A minibinder for the sulfur carrier protein ThiS

The target is ThiS from the Bacteroidota/Chlorobiota group: MKVRVNSEKYELNDGDRVIALLKRLDLEGKKGFAVAVNAEVVPRSRWSDFLLHEEDEIIIISAAQGG

The starting binder is: QEEKEEKEKIKKIREKIQRFIRRYKKDGKLNESILPVFMKIQILLDEVEDDDDDEEELEEIIDEILDILEEFATNKGEKILEELYDEIKKIMNQ

In silico complex, binder last:
């Protein structure tokens, strides 16, 4: 399946969850960032069970980015 | 025991923020200017670890959330963010 992360396309496996994407981006286990899927803010406690689908629009921001 | 009270305040604040996010989503107002504000706040909420954080660290994190809300409410004129700011401040003053 294909998703968009900060407007760039990424290819994931069907049934992947937010945590799988973060692993691909080398963000798993890191702090200081947040994830939204289709404008829904996903808390860290939900990353492992939040299911991603084809054409999901994902936004990732970090605390290091200016406001 | 005082730590227990701070944890309860943090949980109330988390619930308030989640309610406001749902309210924005329901109204179709979660756009590219508002969504980052809630995402930055979520970073800070995730940093508020259960049980082990110092009381001063928790207050500093909440103050940072309030600063983000105040700055964005001022710059974008969003009254709902002012409402959230006031509710968090009230919880912290309990």
């Amino acid at each position: 399946m294909k998703v968009r992360v900060n407007s760039e396309k990424y290819e994931l496996n069907d049934g992947d969850r937010v945590i799988a994407l973060l692993k691909r981006l080398d963000l798993e286990g890191k702090k200081g960032f947040a994830v939204a899927v289709n404008a829904e803010v996903v808390p860290r406690s939900r990353w492992s069970d939040f299911l991603l689908h084809e054409e999901d629009e994902i936004i990732i921001i970090s605390a290091a980015q200016g406001g | 025991q005082e730590e227990k009270e701070e944890k309860e305040k943090i949980k109330k604040i988390r619930e308030k923020i989640q309610r406001f996010i749902r309210r924005y989503k329901k109204d179709g107002k979660l756009n590219e200017s508002i969504l980052p504000v809630f995402m930055k706040i979520q970073i800070l909420l995730d940093e508020v670890e259960d049980d082990d954080d110092d009381e001063e660290e928790l207050e500093e994190i909440i103050d940072e959330i309030l600063d983000i809300l105040e700055e964005f409410a001022t710059n974008k004129g969003e009254k709902i963010l002012e409402e959230l700011y006031d509710e968090i401040k009230k919880i912290m003053n309990q």

All structures here are computed, and every outcome is a prediction drawn from them rather than a measurement.

The first candidate makes the binder changes K40M+D46E in helix 2, where K40 grazes target I61 and Q65 and D46 rests on target R44. It ranks lower than the start, which remains the working design. No reliable pose emerges, so the cause is unclear.

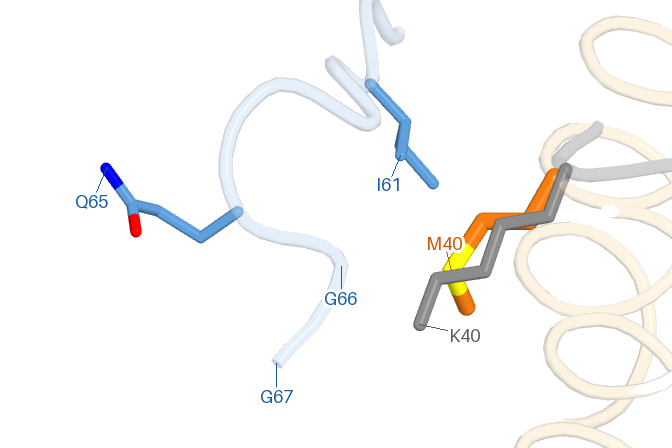
K40M near target I61 and Q65, with the old side chain gray, the new one orange and target residues blue. These views use one predicted model apiece and draw its polar contacts as dashes; a bond that most other predictions lack is treated as absent in the text.

In Q18M+K25D+L35I+I43V, Q18 brushes target P43, K25 forms a salt bridge with target E40, L35 covers target A36 and A39, and I43 lies across target G32–A34, S62 and A63. The modelled interface deteriorates sharply. The pose is uncertain, but an acid facing E40 and a shorter side chain at 43 are plausible liabilities.

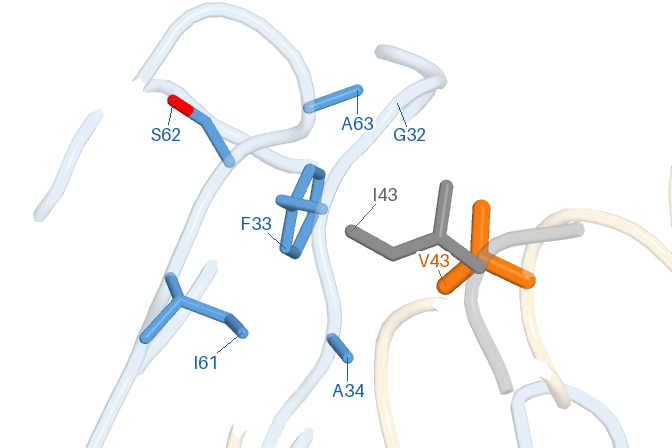
I43V laid onto the earlier pose, with target G32–A34, S62 and A63.

I21L+K25F+L35M replaces the binder's contact with target V41, its salt bridge to E40 and its cover over A36 and A39. This candidate ranks far lower and has no dependable pose. Phenylalanine cannot pair with an acid, which may contribute.

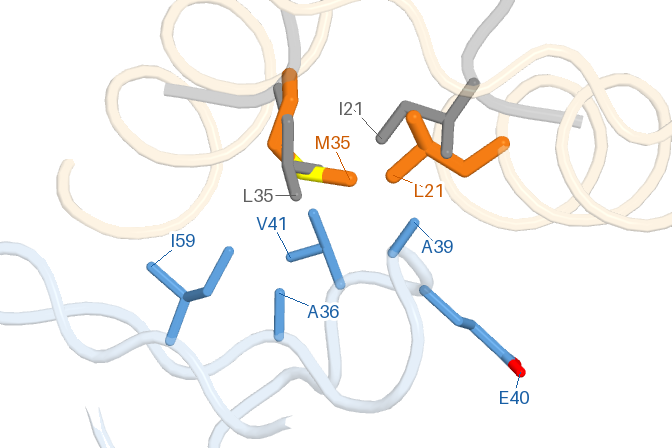
L35M and I21L with target A36, A39, E40 and V41.

I21V+K25I+P36L+K40Q again alters the residues facing target V41 and E40, along with P36 and K40, both at the edge of target I61. The combination is predicted to be strongly deleterious. The lysine's charge is gone again, though without a trustworthy pose no single change can be blamed.

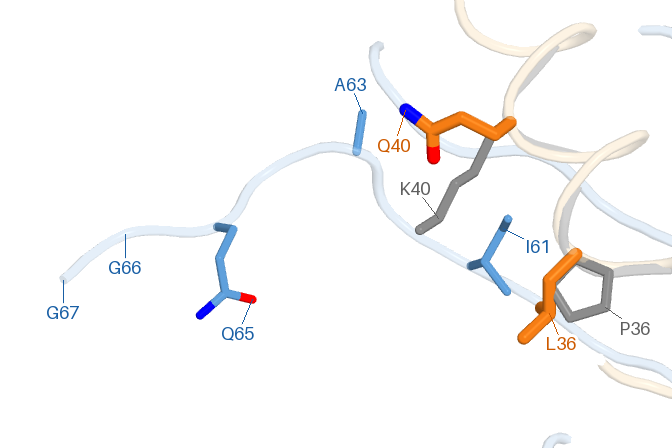
K40Q and P36L near target I61, A63 and Q65.

K40L+Q42T changes the peripheral K40 and also Q42, which lies against target V41 and P43. It ranks lower, leaving the start in place. The model cannot position it reliably; threonine may be too short to reach glutamine's partners.

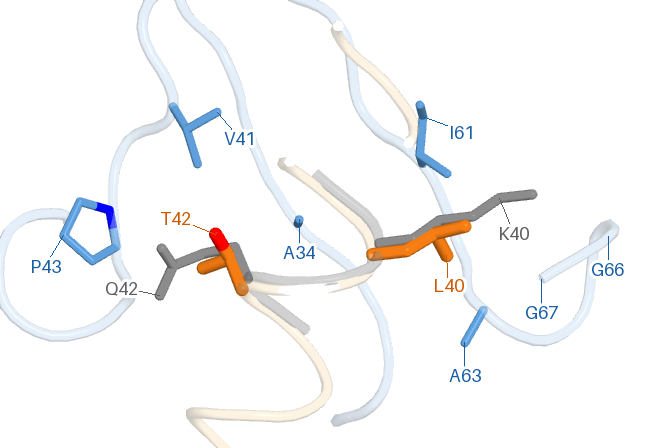
K40L and Q42T with target V41, P43 and I61.

Q1S+I21N pairs a change at the binder's tip, which has no lasting target contact, with one in helix 1, where I21 leans on target V41. The modelled interface improves, and this becomes the working design. N21 still touches V41 and hydrogen bonds to the backbone of target A39 and V41, while binder R22 gains a salt bridge with target E40. An amide suits exposed backbone, so N21 is the likelier contributor, although it is not tested alone.

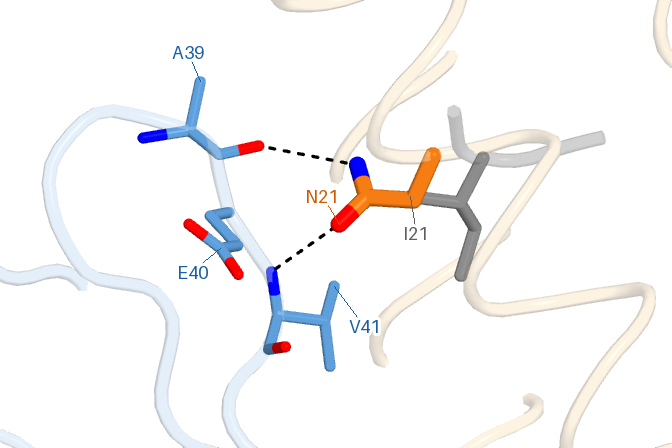
I21N with target A39, E40 and V41.

In Q18E+D46Y, Q18 now has no steady partner, while D46 rests on target R44 and hydrogen bonds to its backbone. The candidate ranks far lower. Y46 retains those interactions and binder D50 pairs with R44, but binder N21 loses its bond to target A39 and Q42 leaves target P43. The bulky ring may shift the binder's seating.

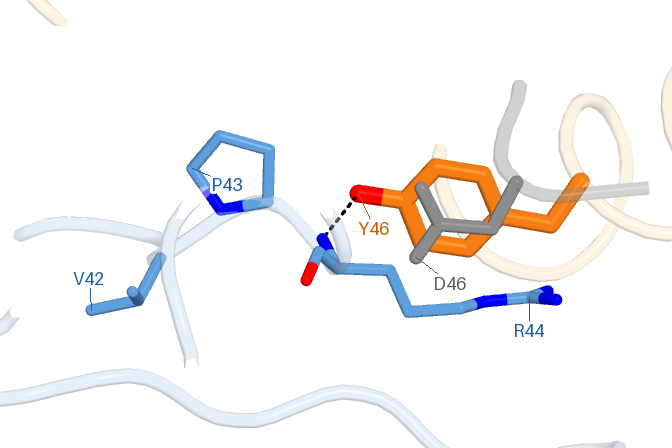
D46Y beside target V42, P43 and R44.

K25R+M39A alters K25, which runs along target N38–E40 and pairs with E40, and M39, which spans target A34–A36, I59 and I61. The pair is predicted to be deleterious. R25 exchanges the salt bridge for a hydrogen bond to the N38 backbone, and the new alanine reaches only I61. Uncovering the nonpolar strand surface is a likely cost.

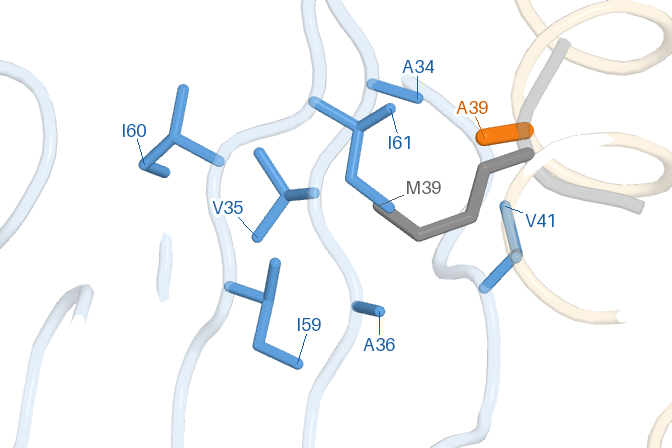
M39A over target A34–A36, I59 and I61.

L30Y+E49F changes a loop leucine that now lacks steady contact and a glutamate that skims target K31. The result is predicted to be neutral, and the working design stays. Y30 meets target A39, F49 grazes target S45, and binder D50 pairs with target K31, with no apparent net benefit.

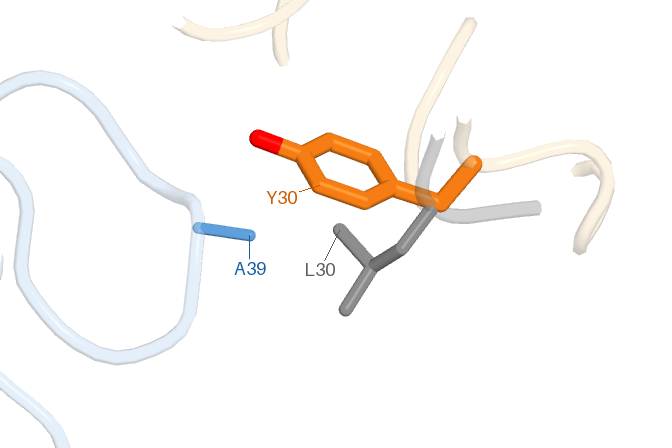
L30Y beside target A39.

N21R+P36A+M92V replaces the asparagine bonded to the target backbone, a proline grazing target I61 and a methionine without target contact. It ranks higher and becomes the working design. R21 touches target V41 and takes over the E40 salt bridge from binder R22, and D50 pairs with target R44. These charge pairs may help, as may removing a proline from helix 2, since A36 itself still only grazes I61.

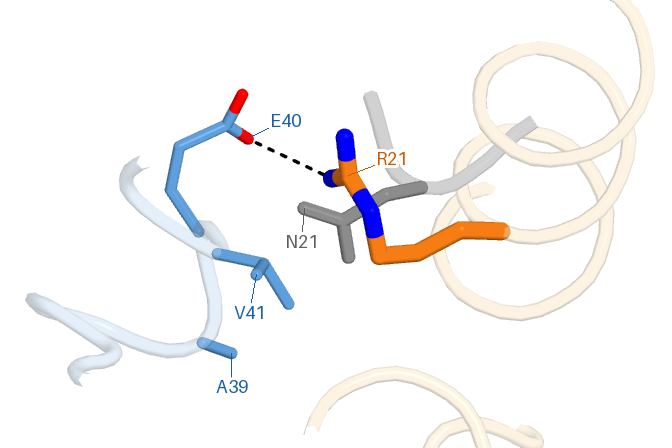
N21R with target A39, E40 and V41.

In F38I+E47R, F38 lightly touches target V41 and E47 has no regular partner. The modelled interface deteriorates. The new residues make much the same contacts, leaving the loss unexplained.

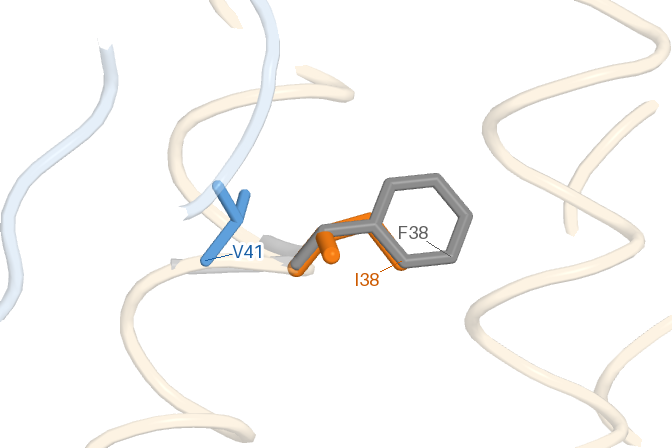
F38I near target V41.

R21K+L35F+D46S+E49S changes the binder residues meeting target E40 and V41, A36 and A39, R44, and, faintly, S45. It ranks far lower, with no credible pose. A ring may fit poorly where leucine lies against the alanines, but the other changes could equally be responsible.

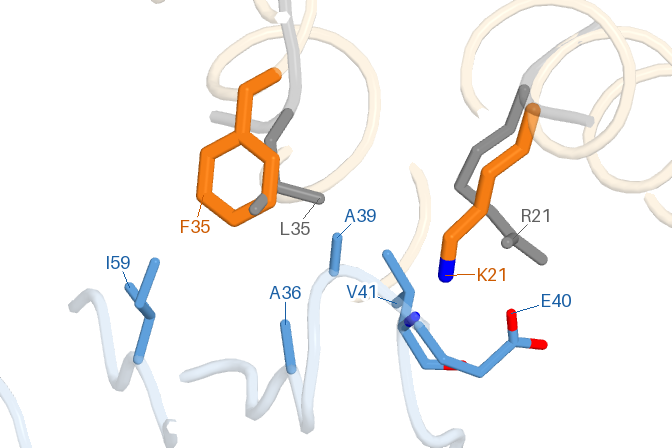
L35F and R21K laid onto the earlier pose, with target A36 and A39–V41.

K25E+A36F+I43L+E47D involves K25, now only brushing target N38 and E40; A36, at the edge of target I61; I43, over target G32–A34 and A63; and the unengaged E47. The set is predicted to be strongly deleterious. F36 settles on I61 and D47 pairs with target R44, but L43 loses A34, E25 lies against E40, and binder R21 loses its salt bridge. Repulsion between the glutamates plausibly contributes.

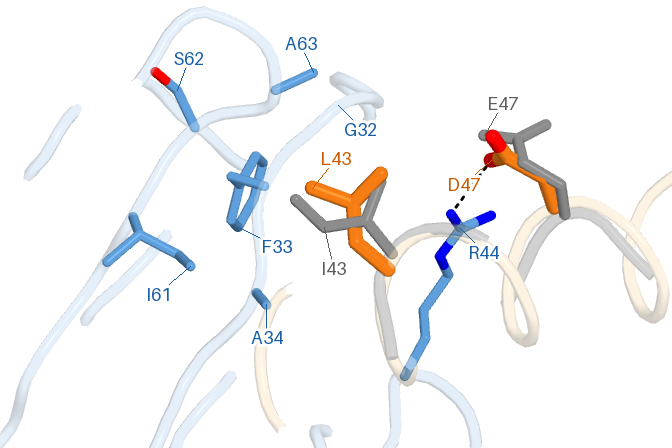
I43L and E47D with target G32–A34, R44 and A63.

L35I+Q42L+D46Y+E47N alters the free E47 and the helix 2 residues resting on target A36, A39, V41, P43 and R44. The modelled interface deteriorates greatly and yields no reliable pose. L35I and D46Y both appeared in earlier steep losses, which casts suspicion on them without isolating either.

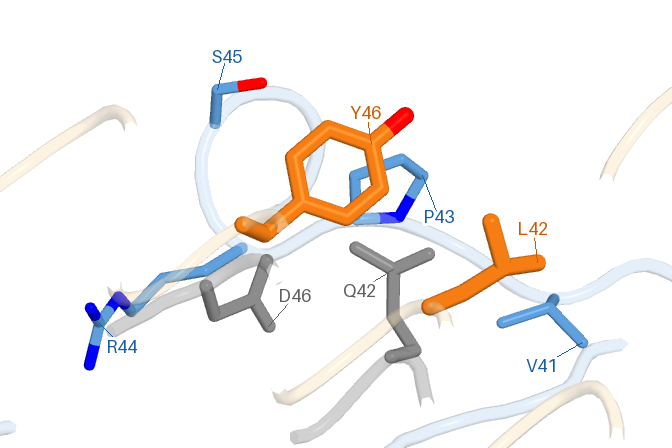
D46Y and Q42L laid onto the earlier pose, with target V41, P43 and R44.

M39F+Q42L+E47W+D50Q changes the methionine on the target strands, Q42 beside target V41 and P43, the free E47, and D50, which forms salt bridges with target K31 and R44. This candidate ranks far lower. Its pose is unresolved, but glutamine lacks the charge for those bridges, and a rigid ring may not follow the surface as methionine does.

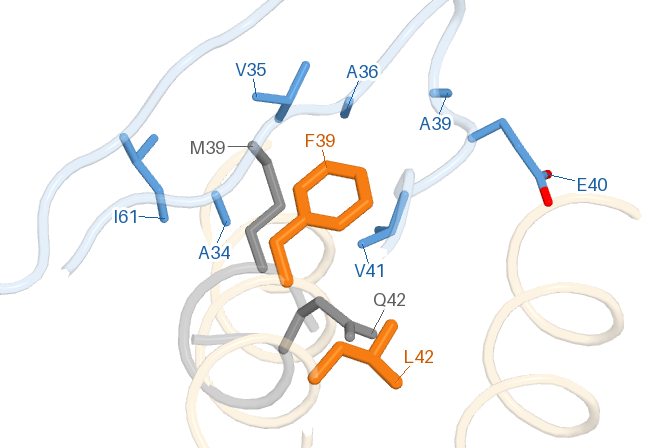
M39F and Q42L laid onto the earlier pose, with target A34–A36, V41 and I61.

K25A+I43M removes the lysine brushing target N38 and E40 and replaces the isoleucine over target G32–A34 and A63. It ranks lower, so the working design is unchanged. A25 loses touch with the target, while M43 spreads onto target I61 and S62. The wider coverage may fit less well, or may simply fail to offset the missing lysine.

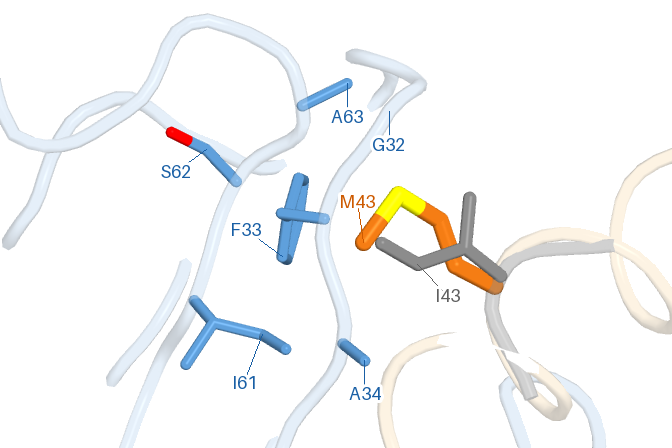
I43M with target G32–A34 and I61–A63.

R21N+D50E+D53L+I61S changes R21, which meets target E40 and V41; D50, paired with target K31 and R44; and binder D53 and I61, neither in steady contact. The modelled interface improves, and all four changes are kept. N21 bonds to the backbone of target A39 and V41 again, and binder K25 bonds to that of N38. E50 lies along R44 and pairs with it, while binder D51 takes up K31. Since asparagine gave way to arginine in an earlier gain, the benefit may depend on its companions, perhaps the longer acid at 50.

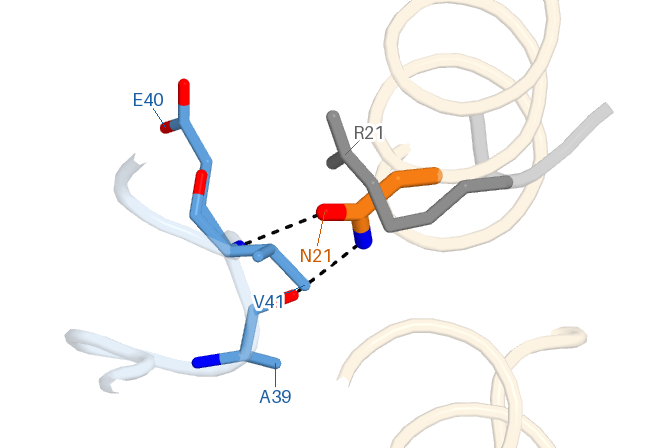
R21N with target A39, E40 and V41.

This is the best design overall, ranking far higher than the start with a confidently predicted interface. It carries Q1S+I21N+P36A+D50E+D53L+I61S+M92V, and its sequence is: SEEKEEKEKIKKIREKIQRFNRRYKKDGKLNESILAVFMKIQILLDEVEEDDLDEEELEESIDEILDILEEFATNKGEKILEELYDEIKKIVNQ

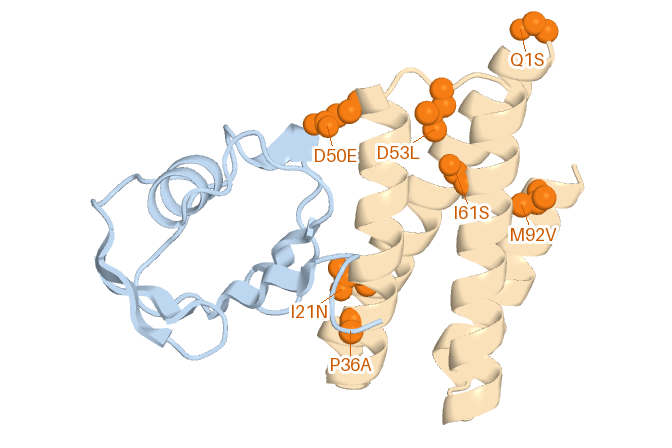
The final complex, with the target pale blue, the binder pale orange and side chains that differ from the start as orange spheres.

Against ThiS, the predictions favor a nonpolar center on binder helix 2: L35 over target A36 and A39, a long, flexible M39 across target A34–A36, I59 and I61, and a branched I43 over target G32–A34, S62 and A63. Beside it, Q42 covers target V41 and P43, and the short D46 bonds to the R44 backbone.

At the edges they favor polar partners. Binder position 21 accommodates asparagine for the target backbone or arginine for E40, lysine at 25 meets the N38–E40 loop, and acids at 50 and 51 answer target R44 and K31.

The predictions disfavor an acid at binder position 25, rings at 35, 39 or 46, and shortening 39 or 43. Every candidate that replaces K25, L35, M39, Q42, I43 or D46 ranks lower, though always with other changes present, so these preferences remain inferences.